Researcher: The target is the cell shape determination protein CcmA, from the Bacteroidota/Chlorobiota group.

Target sequence: MSIITAGTICEGKLRSPGSIRIEGRIVGEIVAAQTVSIGSSGEVEGNVSAKTVTVGGKVSGGVLAQEKLVFESKAVVRGDVRAAKLVIDEGALFDGKCIMSDSKGMPSQIGSEVKPDLRRPDQK

Starting minibinder sequence: SRARAERYERMFERVLARAVEEARRRGAGDRPRFIFEPSFPYEFTMLVIRAMKEFQRQGLKSPDDLRRIFRRLLRQ

Folding the sequences together gives this model.
Amino acid sequence: MSIITAGTICEGKLRSPGSIRIEGRIVGEIVAAQTVSIGSSGEVEGNVSAKTVTVGGKVSGGVLAQEKLVFESKAVVRGDVRAAKLVIDEGALFDGKCIMSDSKGMPSQIGSEVKPDLRRPDQK
Amino acid sequence: SRARAERYERMFERVLARAVEEARRRGAGDRPRFIFEPSFPYEFTMLVIRAMKEFQRQGLKSPDDLRRIFRRLLRQ
């Protein structure tokens, strides 16, 4: 498990074969093979990809949760998400589109794709 | 459009009942938890999310208020 503690600011790509816990601020991409957990102090600008993503803090960007996406009560999520299961606790703020799918290809019925590695870092 | 509205109202009642029951089992300290699954049509999922957002913005607390908002959005 990798832990980004509160007060840490990281710009770039984080990739883990396991799980990542974020209590600091990340600008870029986060890819974990298992779980990404964004604590109440955590902030992410960019894309997040894992089997399970739990949001307790702020995310601006795309989220791909192959199995489960959880928005805890204080979560603030702006952007498009894809998950096989979405759990929203009362109080969470979500502004974006959600595609419910088995984590394979994307349905074309909403007109755009939600993939963590495509959404925001593409400047050119 | 009435058959679709009836279908979505039935689905919403199941989602709401599940969320209220979970909150009751956990006591007053637990917040209701809404669960969305792949079998739900995209439009339905987004309608419930929009209703929850409006419900929260108005500071409402009653499940009846959330139901009322959902039904209004469904008919637009």

Modeller: All structures and effects here are computed by prediction, not measured.

Researcher: Which direction does the predicted affinity move with P38L in the binder?

Modeller: Nowhere; it stays about level. The proline, in a loop after the binder's strand, rests against the target's A84. Leucine instead reaches the target's M100, S101 and D102, apparently an even trade. The starting design remains the running best.

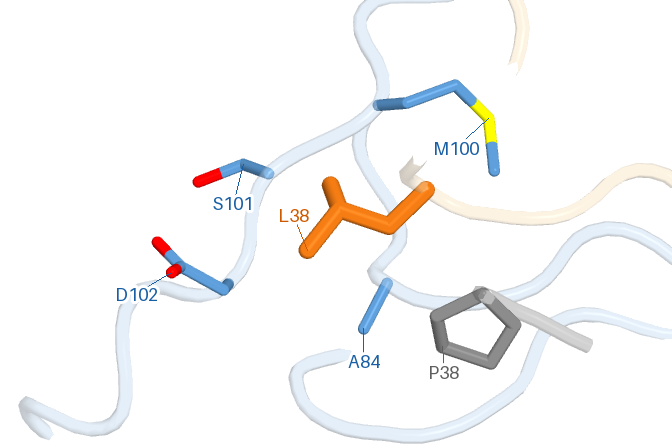
P38L near target residues A84, M100, S101 and D102, with the old side chain gray, the new one orange and the target blue. Dashes in these pictures mark polar contacts in a single prediction; a bond that most other predictions lack is treated as absent in the text.

Researcher: How does the R33A+E37Y candidate bind compared with the running best?

Modeller: More weakly, by prediction. Both positions are in the binder's strand. R33 lies against the target's V87 and forms a salt bridge with D89; alanine merely touches D89. E37 grazes the target's A84 and M100, while tyrosine meets K85. The pose shifts, and the binder's R31, Y42 and M46 lose contacts. The missing charge pair may matter, but the replacements cannot be judged separately.

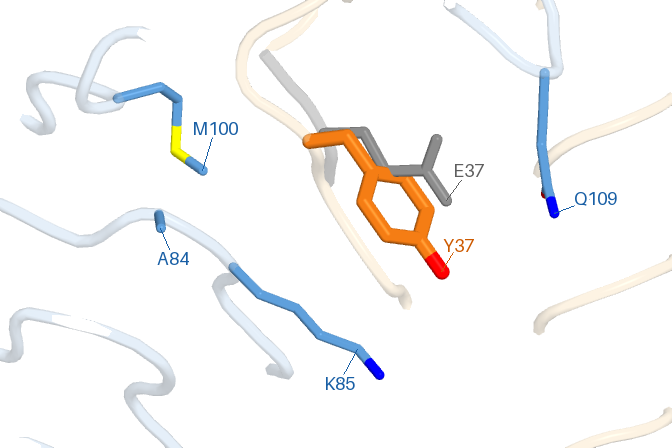
E37Y near target residues A84, K85 and M100, with the old binder laid onto the new pose.

Researcher: Is T45Y expected to increase affinity?

Modeller: No, a large decrease is expected. T45, in the binder's second helix, only brushes the target's M100. With tyrosine, the complex cannot be placed with confidence, so there are no new contacts to trust. Perhaps the site has no room for a ring.

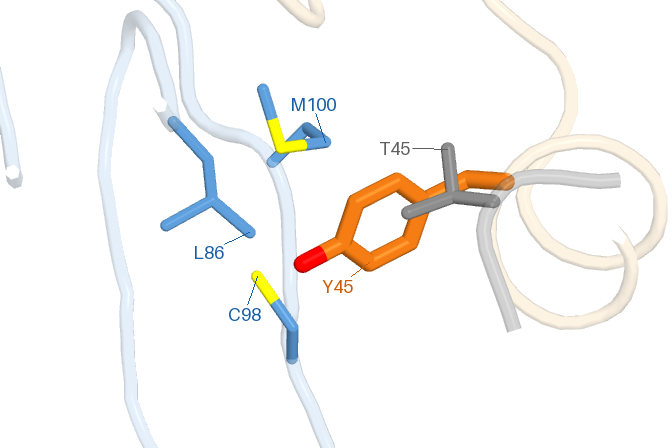
T45Y near target residues L86, C98 and M100.

Researcher: Would you expect F36Y to help the binder engage the target?

Modeller: No, it should hinder engagement severely. F36, in the binder's strand, makes a backbone hydrogen bond with the target's L86 and nestles among L86, I88 and M100. Tyrosine yields no reliable arrangement of the complex. Its added hydroxyl is plausibly too bulky or too polar for that hydrophobic patch.

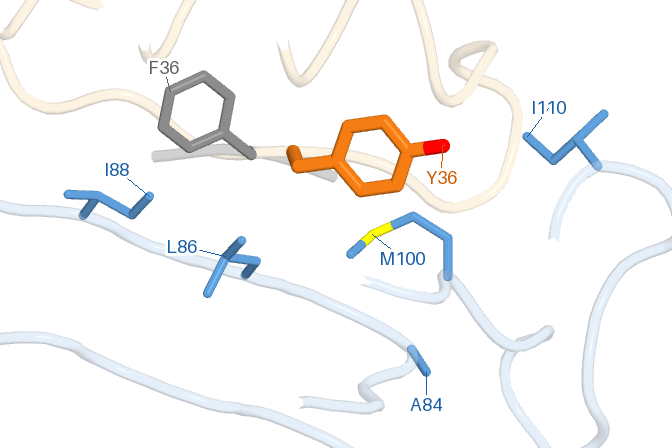
F36Y near target residues L86, I88 and M100.

Researcher: Would Q56Y help or hurt the interaction?

Modeller: It is predicted to hurt badly. Q56, in the binder's second helix, touches the target's G91 and hydrogen-bonds to its backbone. Tyrosine lies against the target's E90 and G91 without that bond. A slender amide probably suits this loop better than a large ring.

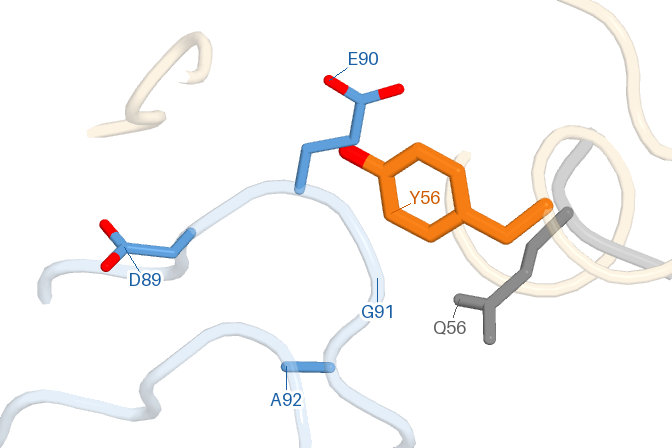
Q56Y near target residues E90, G91 and A92.

Researcher: Where does affinity go with P32L+F55R?

Modeller: Upward, in the prediction. At binder loop position 32, leucine keeps proline's backbone hydrogen bond with the target's E90 and adds another through its backbone, which, unlike proline's, has an NH to donate. In the second helix, F55 scarcely reaches E90, whereas arginine forms a salt bridge with it. The binder's R31 loses contact with the target's S73 and E90. Either replacement could explain the gain, and both enter the running best.

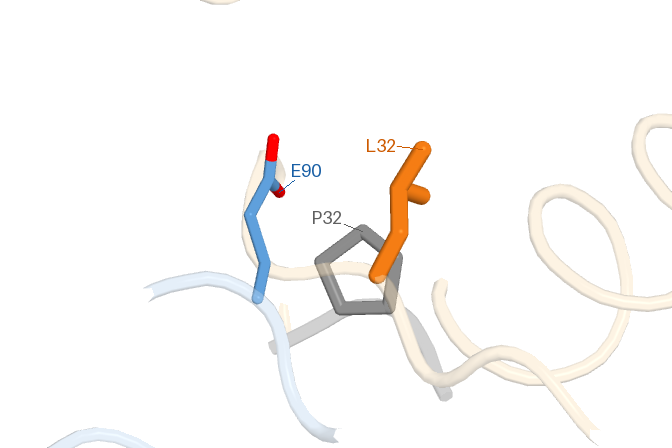
P32L near the target's E90, with the old binder laid onto the new pose.

Researcher: How does F36W compare with that running best?

Modeller: It is modelled to bind far more weakly. Tryptophan keeps the backbone bond to the target's L86 and still touches L86, I88 and M100, though the binder's P38 loses M100. Those contacts hardly explain the drop. Since tyrosine also fares badly, I infer a site sized for phenylalanine.

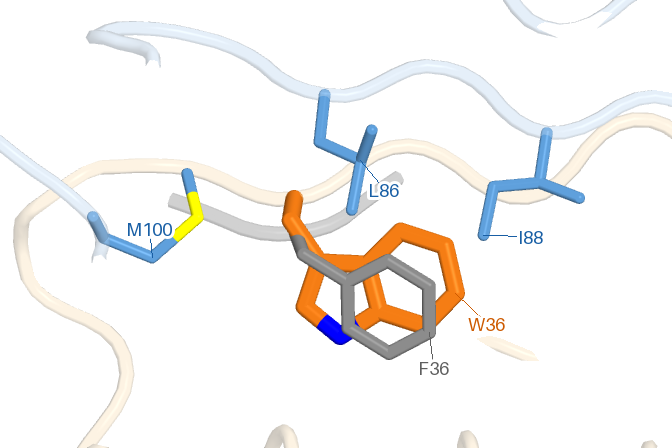
F36W near target residues L86, I88 and M100.

Researcher: Is an increase in affinity expected from R4L?

Modeller: No, essentially no change is expected. Position 4 is in the binder's first helix, and neither arginine nor leucine has a lasting contact with the target, which may be why the charge is dispensable. The running best keeps R4.

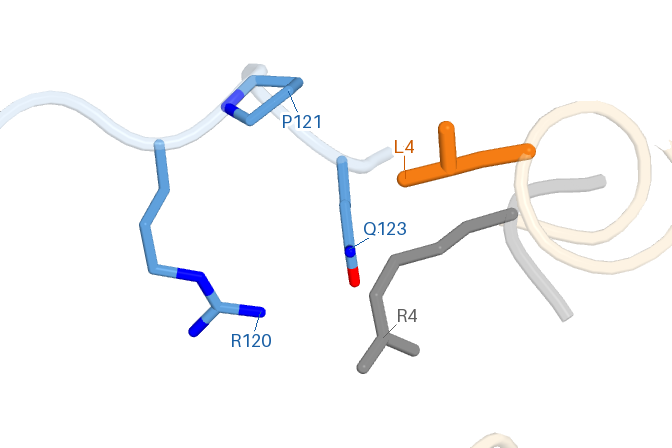
R4L with target residues R120, P121 and Q123.

Researcher: Should K53T help engagement?

Modeller: No, predicted engagement seems unaffected. In this comparison, K53 in the binder's second helix only skims the target's F94 and D95. Threonine hydrogen-bonds to the F94 backbone. Meanwhile, the binder's Q56 gives up its bond to the target's G91 and touches L93. These changes may cancel, and lysine stays.

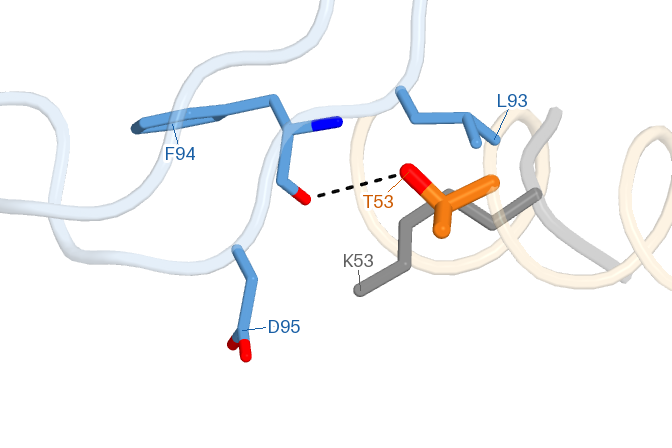
K53T near target residues L93, F94 and D95.

Researcher: Does R33K help or hurt?

Modeller: Neither, really, according to the prediction. Lysine preserves the strand's salt bridge with the target's D89 and leans on that residue instead of V87. The binder's R18 comes near the target's like-charged K85, and its P38 loses M100. Either positive side chain seems adequate at 33, and arginine is retained.

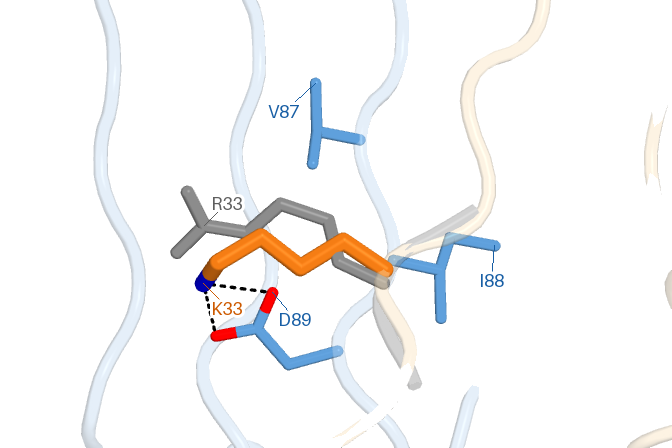
R33K near target residues V87, I88 and D89.

Researcher: Which way does affinity move with P38L, now that P32L+F55R is in place?

Modeller: Predicted affinity rises. Here the proline touches the target's A84, M100 and S101. Leucine keeps M100 and S101 and makes a backbone hydrogen bond with A84, which may extend the pairing between binder and target strands. That bond was not seen with the earlier P38L, so a replacement's value can depend on the rest of the design. L38 joins the running best.

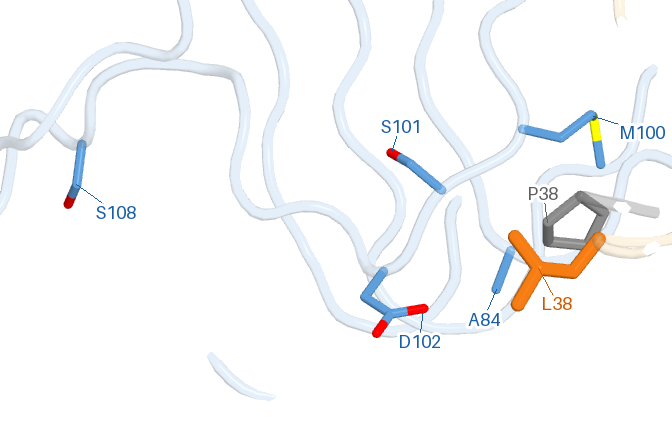
P38L near target residues A84, M100, S101 and D102.

Researcher: Describe how F40Q+K53R binds compared with the running best.

Modeller: Far more weakly, as modelled. Binder loop position 40 has no persistent target contact as either residue. K53 here forms a salt bridge with the target's D95, and arginine does too. The binder's L32 loses its packing against the target's E90, but the contacts leave so large a drop unexplained, and neither replacement can be singled out.

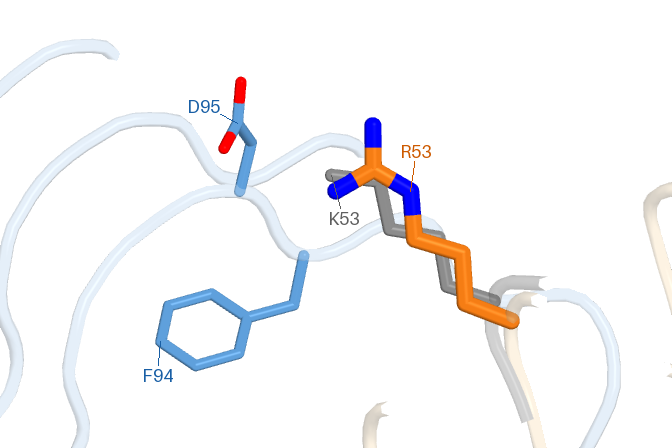
K53R near target residues F94 and D95.

Researcher: Is I35L+L38N expected to raise affinity?

Modeller: No, a decrease is expected. I35, in the binder's strand, sits against the target's K85 and V87, which leucine only grazes. Asparagine at 38 keeps the backbone bond to A84 and the contacts with M100 and S101. The binder's F34 gains contact with the target's E90, while its K53 loses the D95 salt bridge. Beta-branched isoleucine generally suits strands, but the polar replacement at 38 could also be responsible.

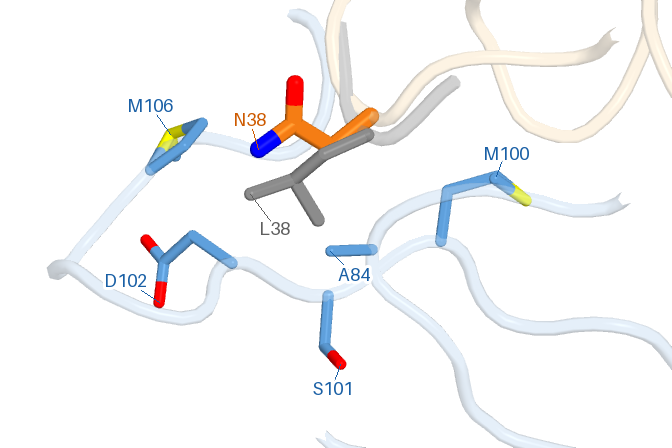
L38N near target residues A84, M100 and S101, with the old binder laid onto the new pose.

Researcher: Would you expect Q56L to improve engagement?

Modeller: No, it should hinder it. Leucine touches the target's L93, but leaves G91 and cannot hydrogen-bond through its side chain. Together with tyrosine, this suggests that glutamine's shape and polarity suit the site. The G91 bond alone may not be the reason, since K53T loses it at no apparent cost.

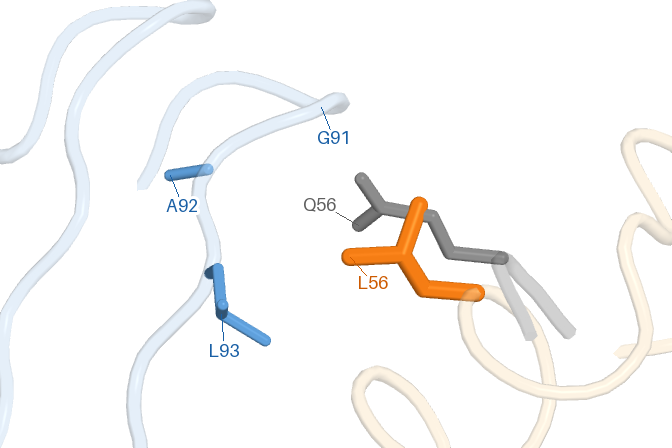
Q56L near target residues G91, A92 and L93.

Researcher: Would L38V+M52F help or hurt?

Modeller: A large loss is predicted. Valine at 38 touches the target's S101 and D102, giving up M100 and the backbone bond with A84. In the binder's second helix, M52 rests on the target's I88; phenylalanine keeps that contact and adds E90. The loosened loop, a rigid ring beside an acidic residue, or both could be at fault.

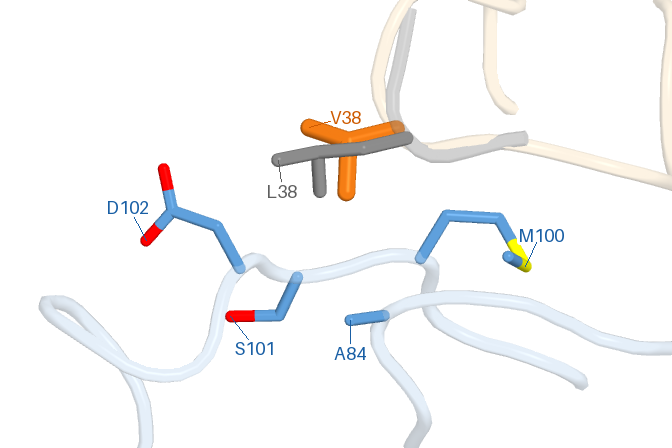
L38V near target residues A84, M100, S101 and D102.

Researcher: In which direction does M52R move affinity?

Modeller: Upward, by prediction. Arginine retains methionine's contact with the target's I88 and adds hydrogen bonds to the backbone of D89 and A92. It seems to offer both a hydrocarbon stem for packing and a polar tip for backbone carbonyls. The pose shifts too: the binder's F36 gains the target's M100, its Y42 gains I99 and P116, and its L32 loses packing with E90. This candidate becomes the running best.

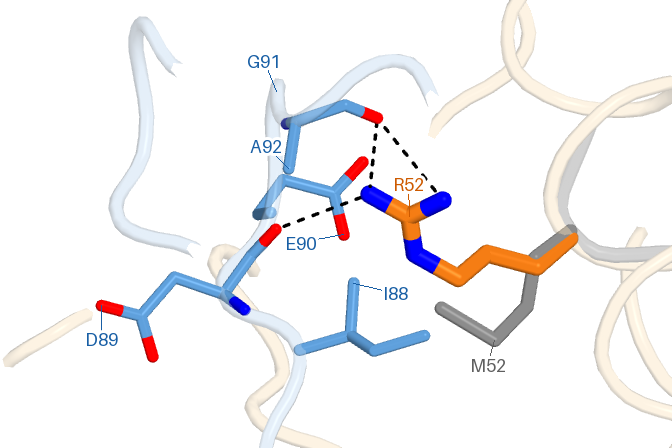
M52R near target residues I88, D89 and A92, with the old binder laid onto the new pose.

Researcher: How does R52W bind next to that?

Modeller: It is predicted to bind much more weakly. Tryptophan touches the target's I88, D89 and E90 but loses arginine's hydrogen bonds. The binder's Y42, M46 and Q56 also come away from the target's I99, K97 and G91, respectively. The bulky ring may keep the helix from seating, which would also fit the candidate with phenylalanine there.

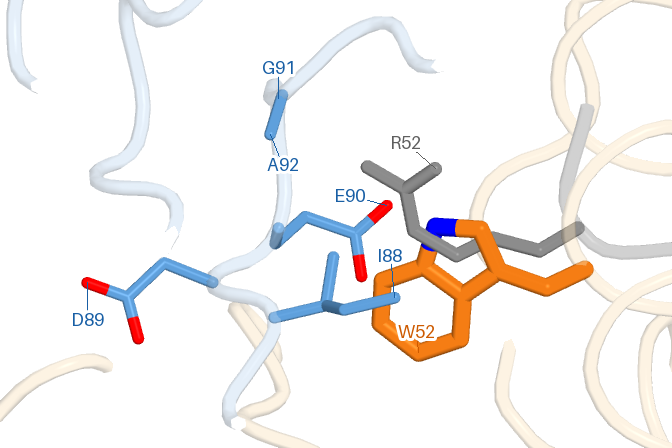
R52W near target residues I88, D89, E90 and A92.

Researcher: Is E37D expected to increase affinity?

Modeller: No, it is expected to stay about the same. Both acidic side chains make only glancing contact from the binder's strand with the target's A84 and M100, aspartate also with K85. The binder's F36 loses the target's I88 and M100, and its L38 loses the A84 bond. The contacts don't explain why that costs so little, a caution against crediting any single one. E37 stays.

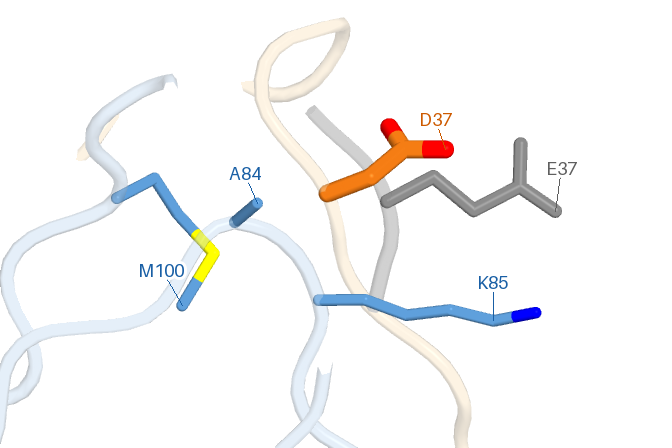
E37D near target residues A84, K85 and M100.

Researcher: Should R75H help the binder engage?

Modeller: No, engagement looks unchanged in the prediction. Position 75, in the binder's third helix, has no consistent target contact with either side chain. The binder's Y42 loses the target's P116, with no evident penalty. R75 is kept.

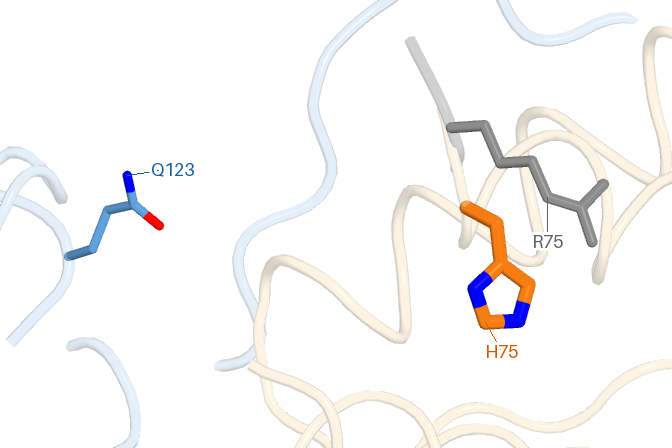
R75H with the target's Q123.

Researcher: Which design is best overall?

Modeller: The one carrying P32L+P38L+M52R+F55R. It is predicted to bind far better than the start, with a confidently modelled interface.

Its sequence is: SRARAERYERMFERVLARAVEEARRRGAGDRLRFIFELSFPYEFTMLVIRARKERQRQGLKSPDDLRRIFRRLLRQ

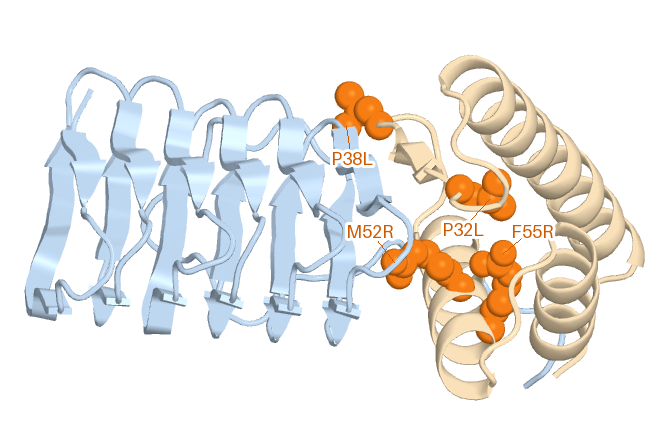
The final complex, with the target pale blue, the binder pale orange and side chains that differ from the start as orange spheres.

Researcher: What does this target want from a binder?

Modeller: The predictions favor a strand and flanking loops that pair backbone to backbone with the target, through binder positions 32, 34, 36 and 38 against E90, I88, L86 and A84. Along it, they favor a positive side chain at 33 for the target's D89, phenylalanine at 36 for L86, I88 and M100, and, less certainly, isoleucine at 35. Leucine at 38 helps once P32L+F55R is present.

The binder's second helix supplies the rest, with Y42, M46 and I49 covering the target's F94 and K97 to I99. The predictions favor a small residue at 45, arginine at 52 for I88 and the neighboring backbone, and glutamine at 56. Arginine at 55 meets the target's E90, though its benefit is seen only together with leucine at 32. Position 53 accepts lysine or threonine, and 4 and 75 appear tolerant. Avoid enlarging the ring at 36, putting bulky aromatics at 45, 52 or 56, or using leucine at 56.